# Mutations in a minibinder designed against ribonuclease VapC

Target, an archaeal ribonuclease VapC: MGVKICVDTDVIIEVLRGHEPAVGHIRELEEEGATFSTTSINVFELYYGALKSRKAEQNLNSVGKLLERLVILDFTAAVAERAGEILTELEAKGRAMALRDLFIGTTALVNGYTLLTRNVEHFKRIEGLKLLTVP

Starting minibinder: MKIILYKAIVIIYYEALGLDEEIFKKFIDIVESPDGDKEEAIKYADLLIKEYNEKGEDNPFSDFN

Here is the predicted structure of the unmutated complex.
């Protein structure tokens, strides 16, 4: 059983744009046995972005096809409880975190996924979350 | 060969912009063969990705910001 990879919205967009390093990195991870997920928050962002885009029908179709190949990690009560604990700990240290980053990162953490993102600096605030980026 | 997501990505590119059909068929034939050569599949996929990027002004996600 390979590494469990949760793919953030920014990396999914890079893939859909045909960004060769992102696509190549995905291929390499899959060859090594990785499995791929994203979160329901990422699903929202992708469909919202597609609906706003110039070629909405085409982009909705491409998003839908890609998401069919990913495990979709839900924002559950257990994840929400853990997110509240994390945010409270951050606030005690005088730190802030955007709710989308918190919810996505905590979902990946609770489900044992490594998060693949270009926003490493945002997510490193979540203690215990394993992070990868695209080259 | 374990490349289900990668294959789906290449199929998405092909269907989005109508890429070279012969190259696409060669890619698919190799990846669906139990004896398919990984390096050869990657070569055909690279040609398809290059074409996808060359058509980038019609790329459905170029304005996805």

All structures and changes in binding described here are computed predictions rather than measurements.

## Step 1: I3F

The I3F mutant ranks better than the starting design. In the binder's N-terminal loop, Ile3 only grazes target Glu30 and Glu31, whereas Phe3 rests against target Arg27 and Glu31. The larger ring probably covers the aliphatic portions of these charged side chains more fully. The mutant becomes the parent sequence.

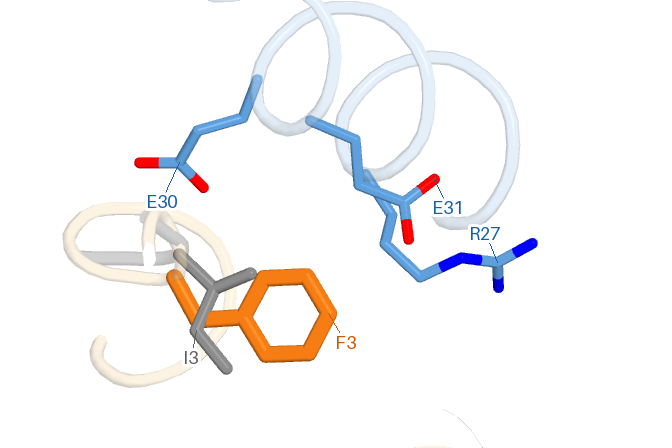
I3F near target Arg27, Glu30 and Glu31, with the old side chain gray, the new one orange and target residues blue. Dashes in these pictures mark polar contacts in a single prediction; the text goes by what most predictions agree on, which may be fewer bonds.

## Step 2: F64M

F64M leaves the ranking about where it was. Phe64, in the binder's C-terminal loop, lies on target Ile13, Leu46, Gly49 and Ala50, and its backbone hydrogen-bonds to target Arg17. Of these, Met64 retains only Gly49 and Ala50, so a flexible hydrophobic side chain apparently suffices. The parent sequence is unchanged.

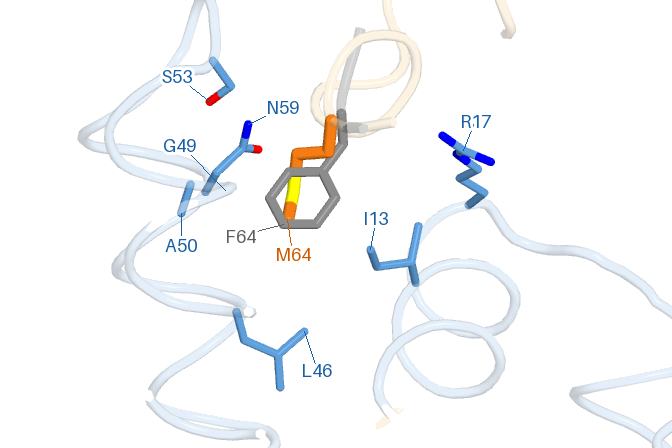
F64M among target residues including Ile13, Leu46, Gly49 and Ala50.

## Step 3: A8Q and F64M

Together, A8Q and F64M come out ahead in the prediction. In the binder's first helix, Ala8 meets only target Arg69, while Gln8 also lies along target Lys65 and hydrogen-bonds to its backbone. Met64 here contacts target Leu46, Gly49 and Ala50 and preserves the backbone bond to Arg17. Because F64M alone is neutral, the gain likely comes from the longer reach of Gln8, possibly in cooperation with Met64. Both mutations are carried forward.

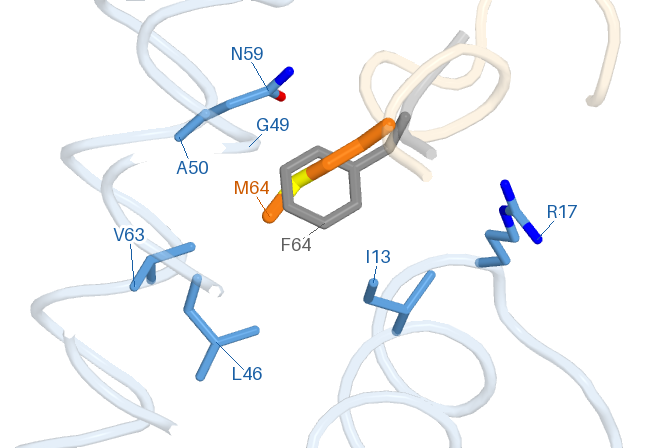
F64M with nearby target residues, including Arg17, Leu46, Gly49 and Ala50.

## Step 4: N53I and F61A

N53I with F61A ranks level with the parent sequence. In the binder's third helix, Ile53 trades hydrogen bonds to target Glu20 and the Gly18 backbone for nonpolar contact with both. In the C-terminal loop, Ala61 loses the ring's packing against target Asn59 and Ser62, but stays on Leu16 and forms backbone hydrogen bonds to target Arg17 and Asn59. Binder Met64 picks up target Leu16 and Asn59, which may compensate. Neither mutation is kept.

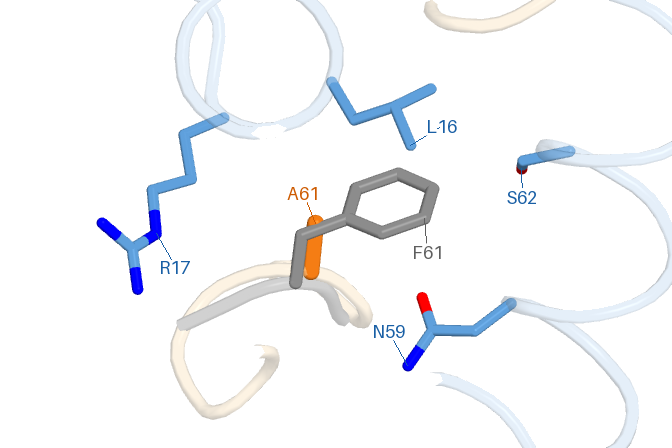
F61A beside target Leu16, Arg17, Asn59 and Ser62.

## Step 5: S62G

The prediction is essentially indifferent to S62G. Binder Ser62, in the C-terminal loop, only brushes target Arg17 and Arg54, and glycine is similarly marginal at Arg17. The serine side chain seems to contribute little, and the parent sequence stands.

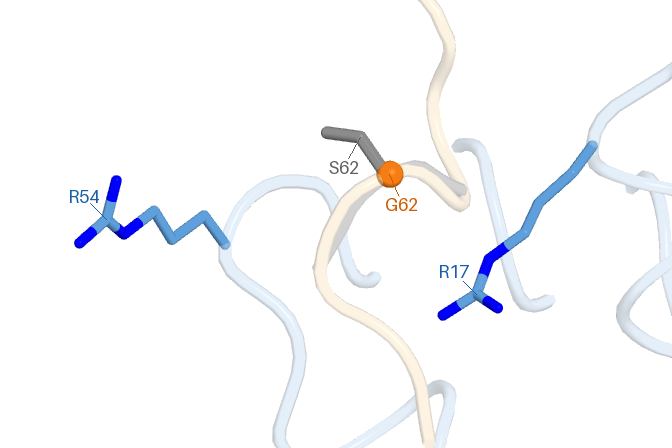
S62G near target Arg17 and Arg54.

## Step 6: Q8T and I49V

Combining Q8T and I49V brings neither a predicted gain nor a loss. Binder Thr8 still touches target Lys65 and Arg69 but lacks the hydrogen bond to the Lys65 backbone, suggesting that this bond is dispensable. In the third helix, Val49 meets target Glu20 as isoleucine does. The pair is not adopted.

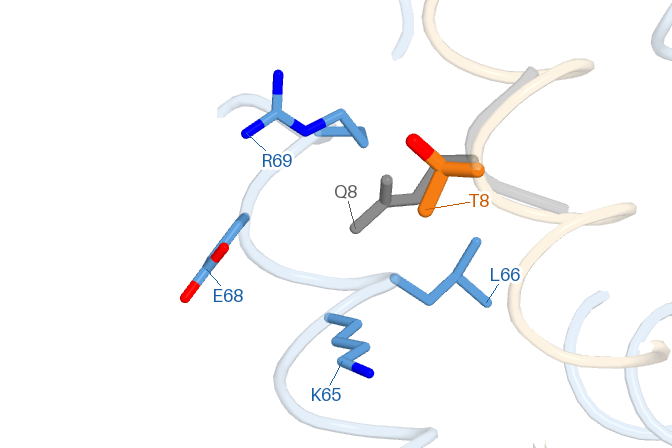
Q8T facing target Lys65, Leu66, Glu68 and Arg69.

## Step 7: L5F

L5F scores about the same as the parent sequence. Leu5, in the binder's first helix, already occupies a hydrophobic patch formed by target Ile26, Phe36 and Leu70. Phe5 keeps these contacts and adds target Leu66, so the patch appears to accept extra bulk without rewarding it. Leucine stays.

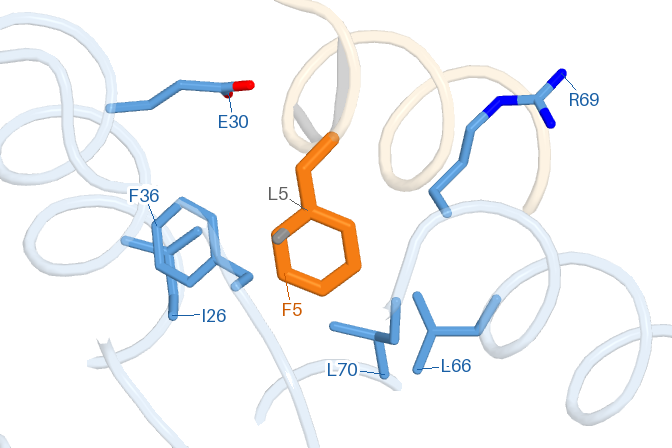
L5F among target residues including Ile26, Phe36, Leu66 and Leu70.

## Step 8: F3I and Q8L

The variant carrying F3I and Q8L ranks lower. Restoring binder Ile3 gives up the ring's packing against target Arg27 and Glu31. Leu8 contacts target Lys65, Leu66 and Arg69 without glutamine's hydrogen bond, while nearby binder Ile12 loses target Lys65 and Leu66. A cost from the reversion would agree with step 1, but the effect of Leu8 cannot be separated. Both mutations are discarded.

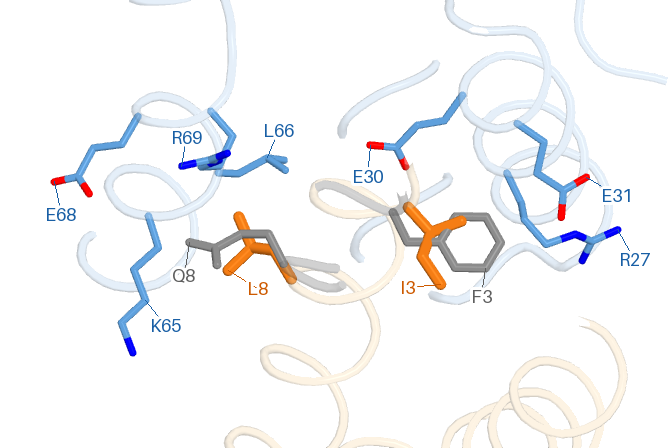
F3I and Q8L with target residues including Arg27, Glu31, Lys65 and Arg69.

## Step 9: K2E

K2E makes no appreciable difference to the ranking. Either residue at this N-terminal loop position has only glancing contact with target Glu30, probably too little for the charge reversal to matter. The binder keeps Lys2.

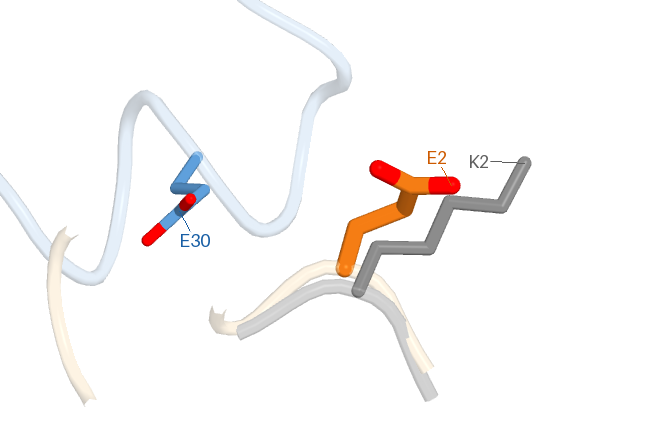
K2E near target Glu30.

## Step 10: D58E

With D58E, the design ranks on a par with the parent sequence. This residue at the end of the binder's third helix hydrogen-bonds to target Lys55 through its own backbone in both versions, which may explain why side-chain length matters little. Asp58 is retained.

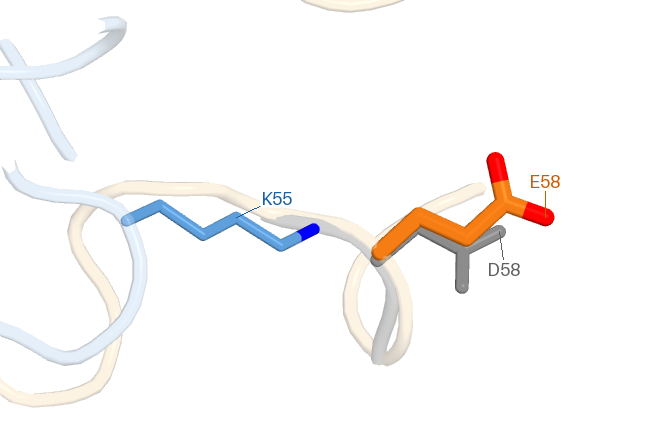
D58E beside target Lys55.

## Step 11: L5G and F61L

L5G with F61L produces a large predicted loss. Binder Gly5 keeps the backbone hydrogen bond to target Glu30 but has no side chain to cover Ile26, Phe36 and Leu70, and glycine also tends to destabilize helices. Leu61 preserves packing with target Leu16, Asn59 and Ser62 but loses the backbone bond to Arg17. Since alanine at position 61 is tolerated in step 4, L5G is the likelier cause, although neither mutation is tested alone. The pair is dropped.

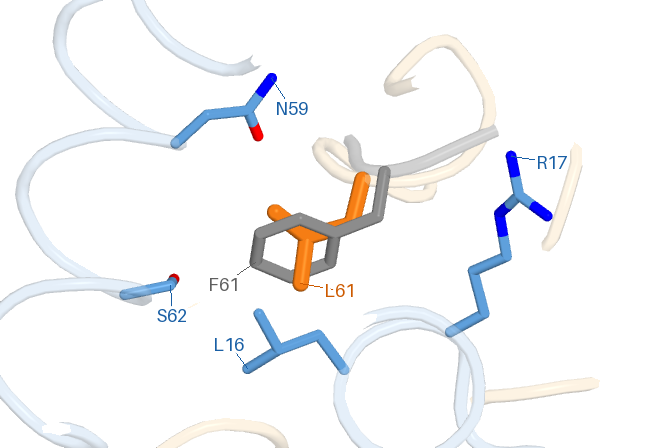
F61L beside target Leu16, Arg17, Asn59 and Ser62.

## Step 12: Y6F and D63N

Y6F and D63N together come out roughly even with the parent sequence. In the binder's first helix, Phe6 lies against target Val23 and Arg27 just as tyrosine does, so the hydroxyl seems unnecessary. In the C-terminal loop, Asn63 makes no lasting contact, forfeiting aspartate's salt bridge and hydrogen bond with target Arg54 and its packing against Ser53. These interactions appear to add little. Neither mutation is carried forward.

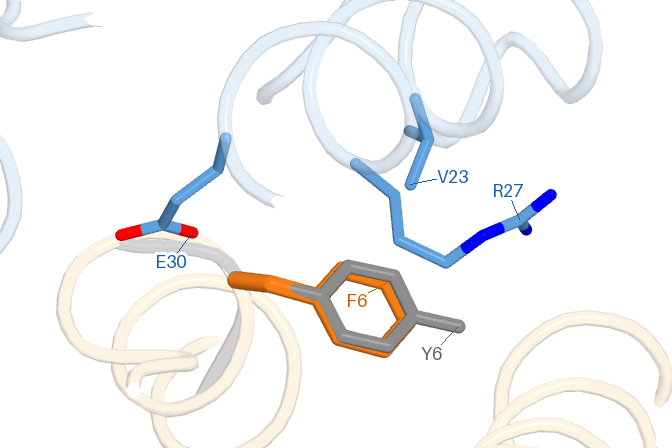
Y6F next to target Val23, Arg27 and Glu30.

## Step 13: Q8M

Q8M scores above the parent sequence. Binder Met8 lies along target Lys65 and Arg69 without glutamine's hydrogen bond, and at the other end of the binder Met64 gains target Val63. A long, flexible, nonpolar side chain plausibly suits the aliphatic stems of lysine and arginine, though the contacts alone do not establish the cause. Met8 joins the parent sequence.

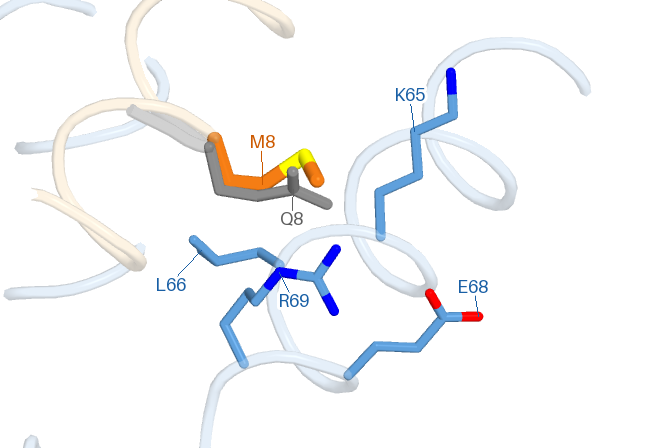
Q8M facing target Lys65, Leu66, Glu68 and Arg69.

## Step 14: Y6K and P60R

Introducing Y6K and P60R puts the design far behind in the prediction. In the parent sequence, Tyr6 covers target Val23 and Arg27, while loop residue Pro60 sits against target Lys55 and Gln58. The mutant cannot be placed reliably on the target, so its contacts are unknown. Positive charges near target Arg27 and Lys55 could be repelled, and losing proline could loosen the loop, but neither mutation can be singled out. Both are rejected.

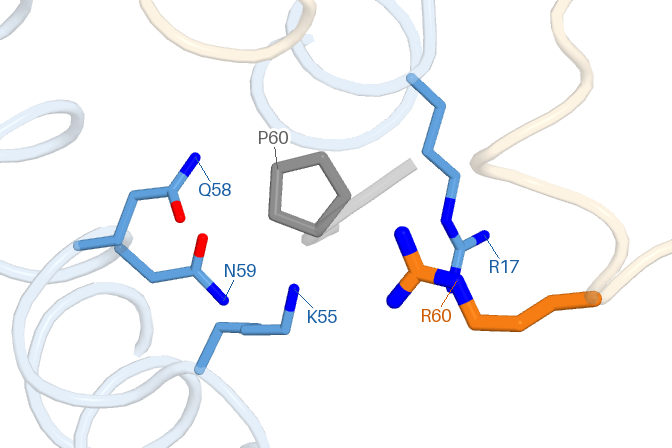
P60R, with the variant superimposed on the earlier design's pose, near target Arg17, Lys55, Gln58 and Asn59.

## Step 15: M64Q

M64Q ranks worse. Binder Met64 rests on target Leu46, Gly49, Ala50 and Val63, with a backbone hydrogen bond to Arg17, whereas Gln64 forms no persistent contact. Glutamine is close to methionine in size, and phenylalanine also serves here, so polarity is the probable problem on this nonpolar surface. Methionine remains.

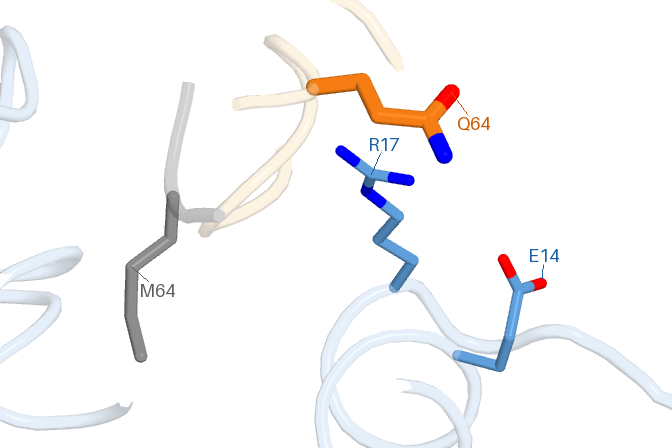
M64Q, with the old binder superimposed on the new pose, near target Glu14 and Arg17.

## Step 16: Y13L and I42E

Y13L with I42E scores below the parent sequence. Tyr13, in the binder's first helix, contacts target Val15, Leu16 and Gly18 and hydrogen-bonds to the Val15 backbone; leucine reaches only Leu16. In the third helix, Glu42 adds a salt bridge to the existing contact with target Arg27, but sits near the like charge of target Glu31. Either the missing tyrosine or that repulsion could account for the loss. The parent sequence is retained.

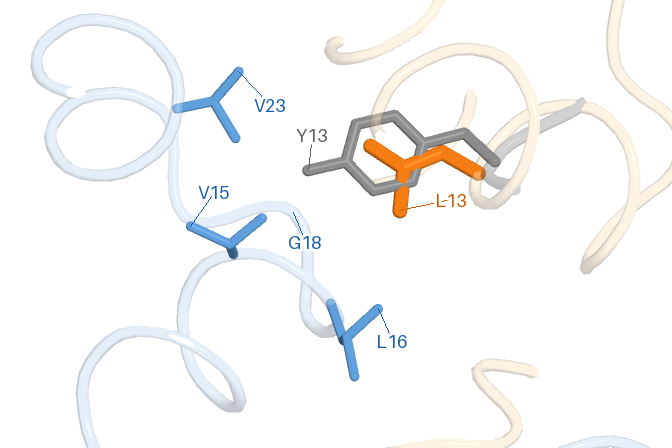
Y13L beside target Val15, Leu16, Gly18 and Val23.

## The resulting design

The best design carries I3F, A8M and F64M relative to the start. It ranks far better than the starting design, and its interface is predicted with confidence.

Final sequence: MKFILYKMIVIIYYEALGLDEEIFKKFIDIVESPDGDKEEAIKYADLLIKEYNEKGEDNPFSDMN

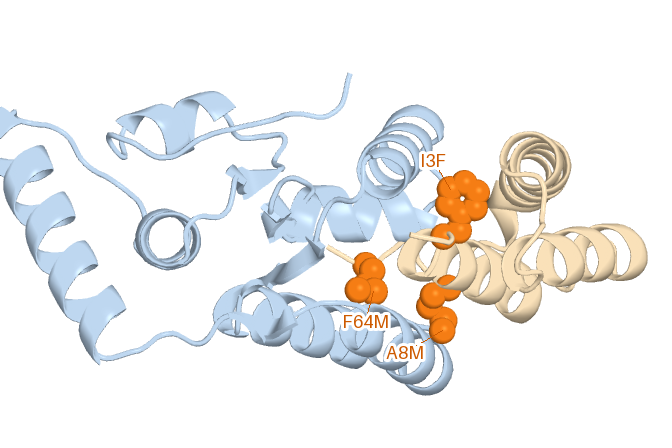
The final complex, with the target pale blue, the binder pale orange and the side chains changed by I3F, A8M and F64M as orange spheres.

## What this target wants from a binder

Along the binder's N-terminus and first helix, the predictions favor nonpolar side chains, even against charged target residues. An aromatic ring at position 3 suits target Arg27 and Glu31, and methionine at 8 suits target Lys65 and Arg69. Leucine or phenylalanine at 5 covers target Ile26, Phe36 and Leu70, while tyrosine or phenylalanine serves at 6.

In the C-terminal loop, they favor methionine or phenylalanine at 64. The modelled interface also rests on hydrogen bonds from the backbone of binder residues 4 to 6 to target Glu30, and from binder Tyr13 and Tyr52 to the target backbone. Binder positions 2, 49, 53, 58, 61, 62 and 63 each tolerate a substitution.

The predictions disfavor polar glutamine at 64. With less certainty, because these mutations come in pairs, they also argue against removing the side chain at 5, placing positive charges at 6 and 60, and shortening Tyr13 while adding an acid at 42.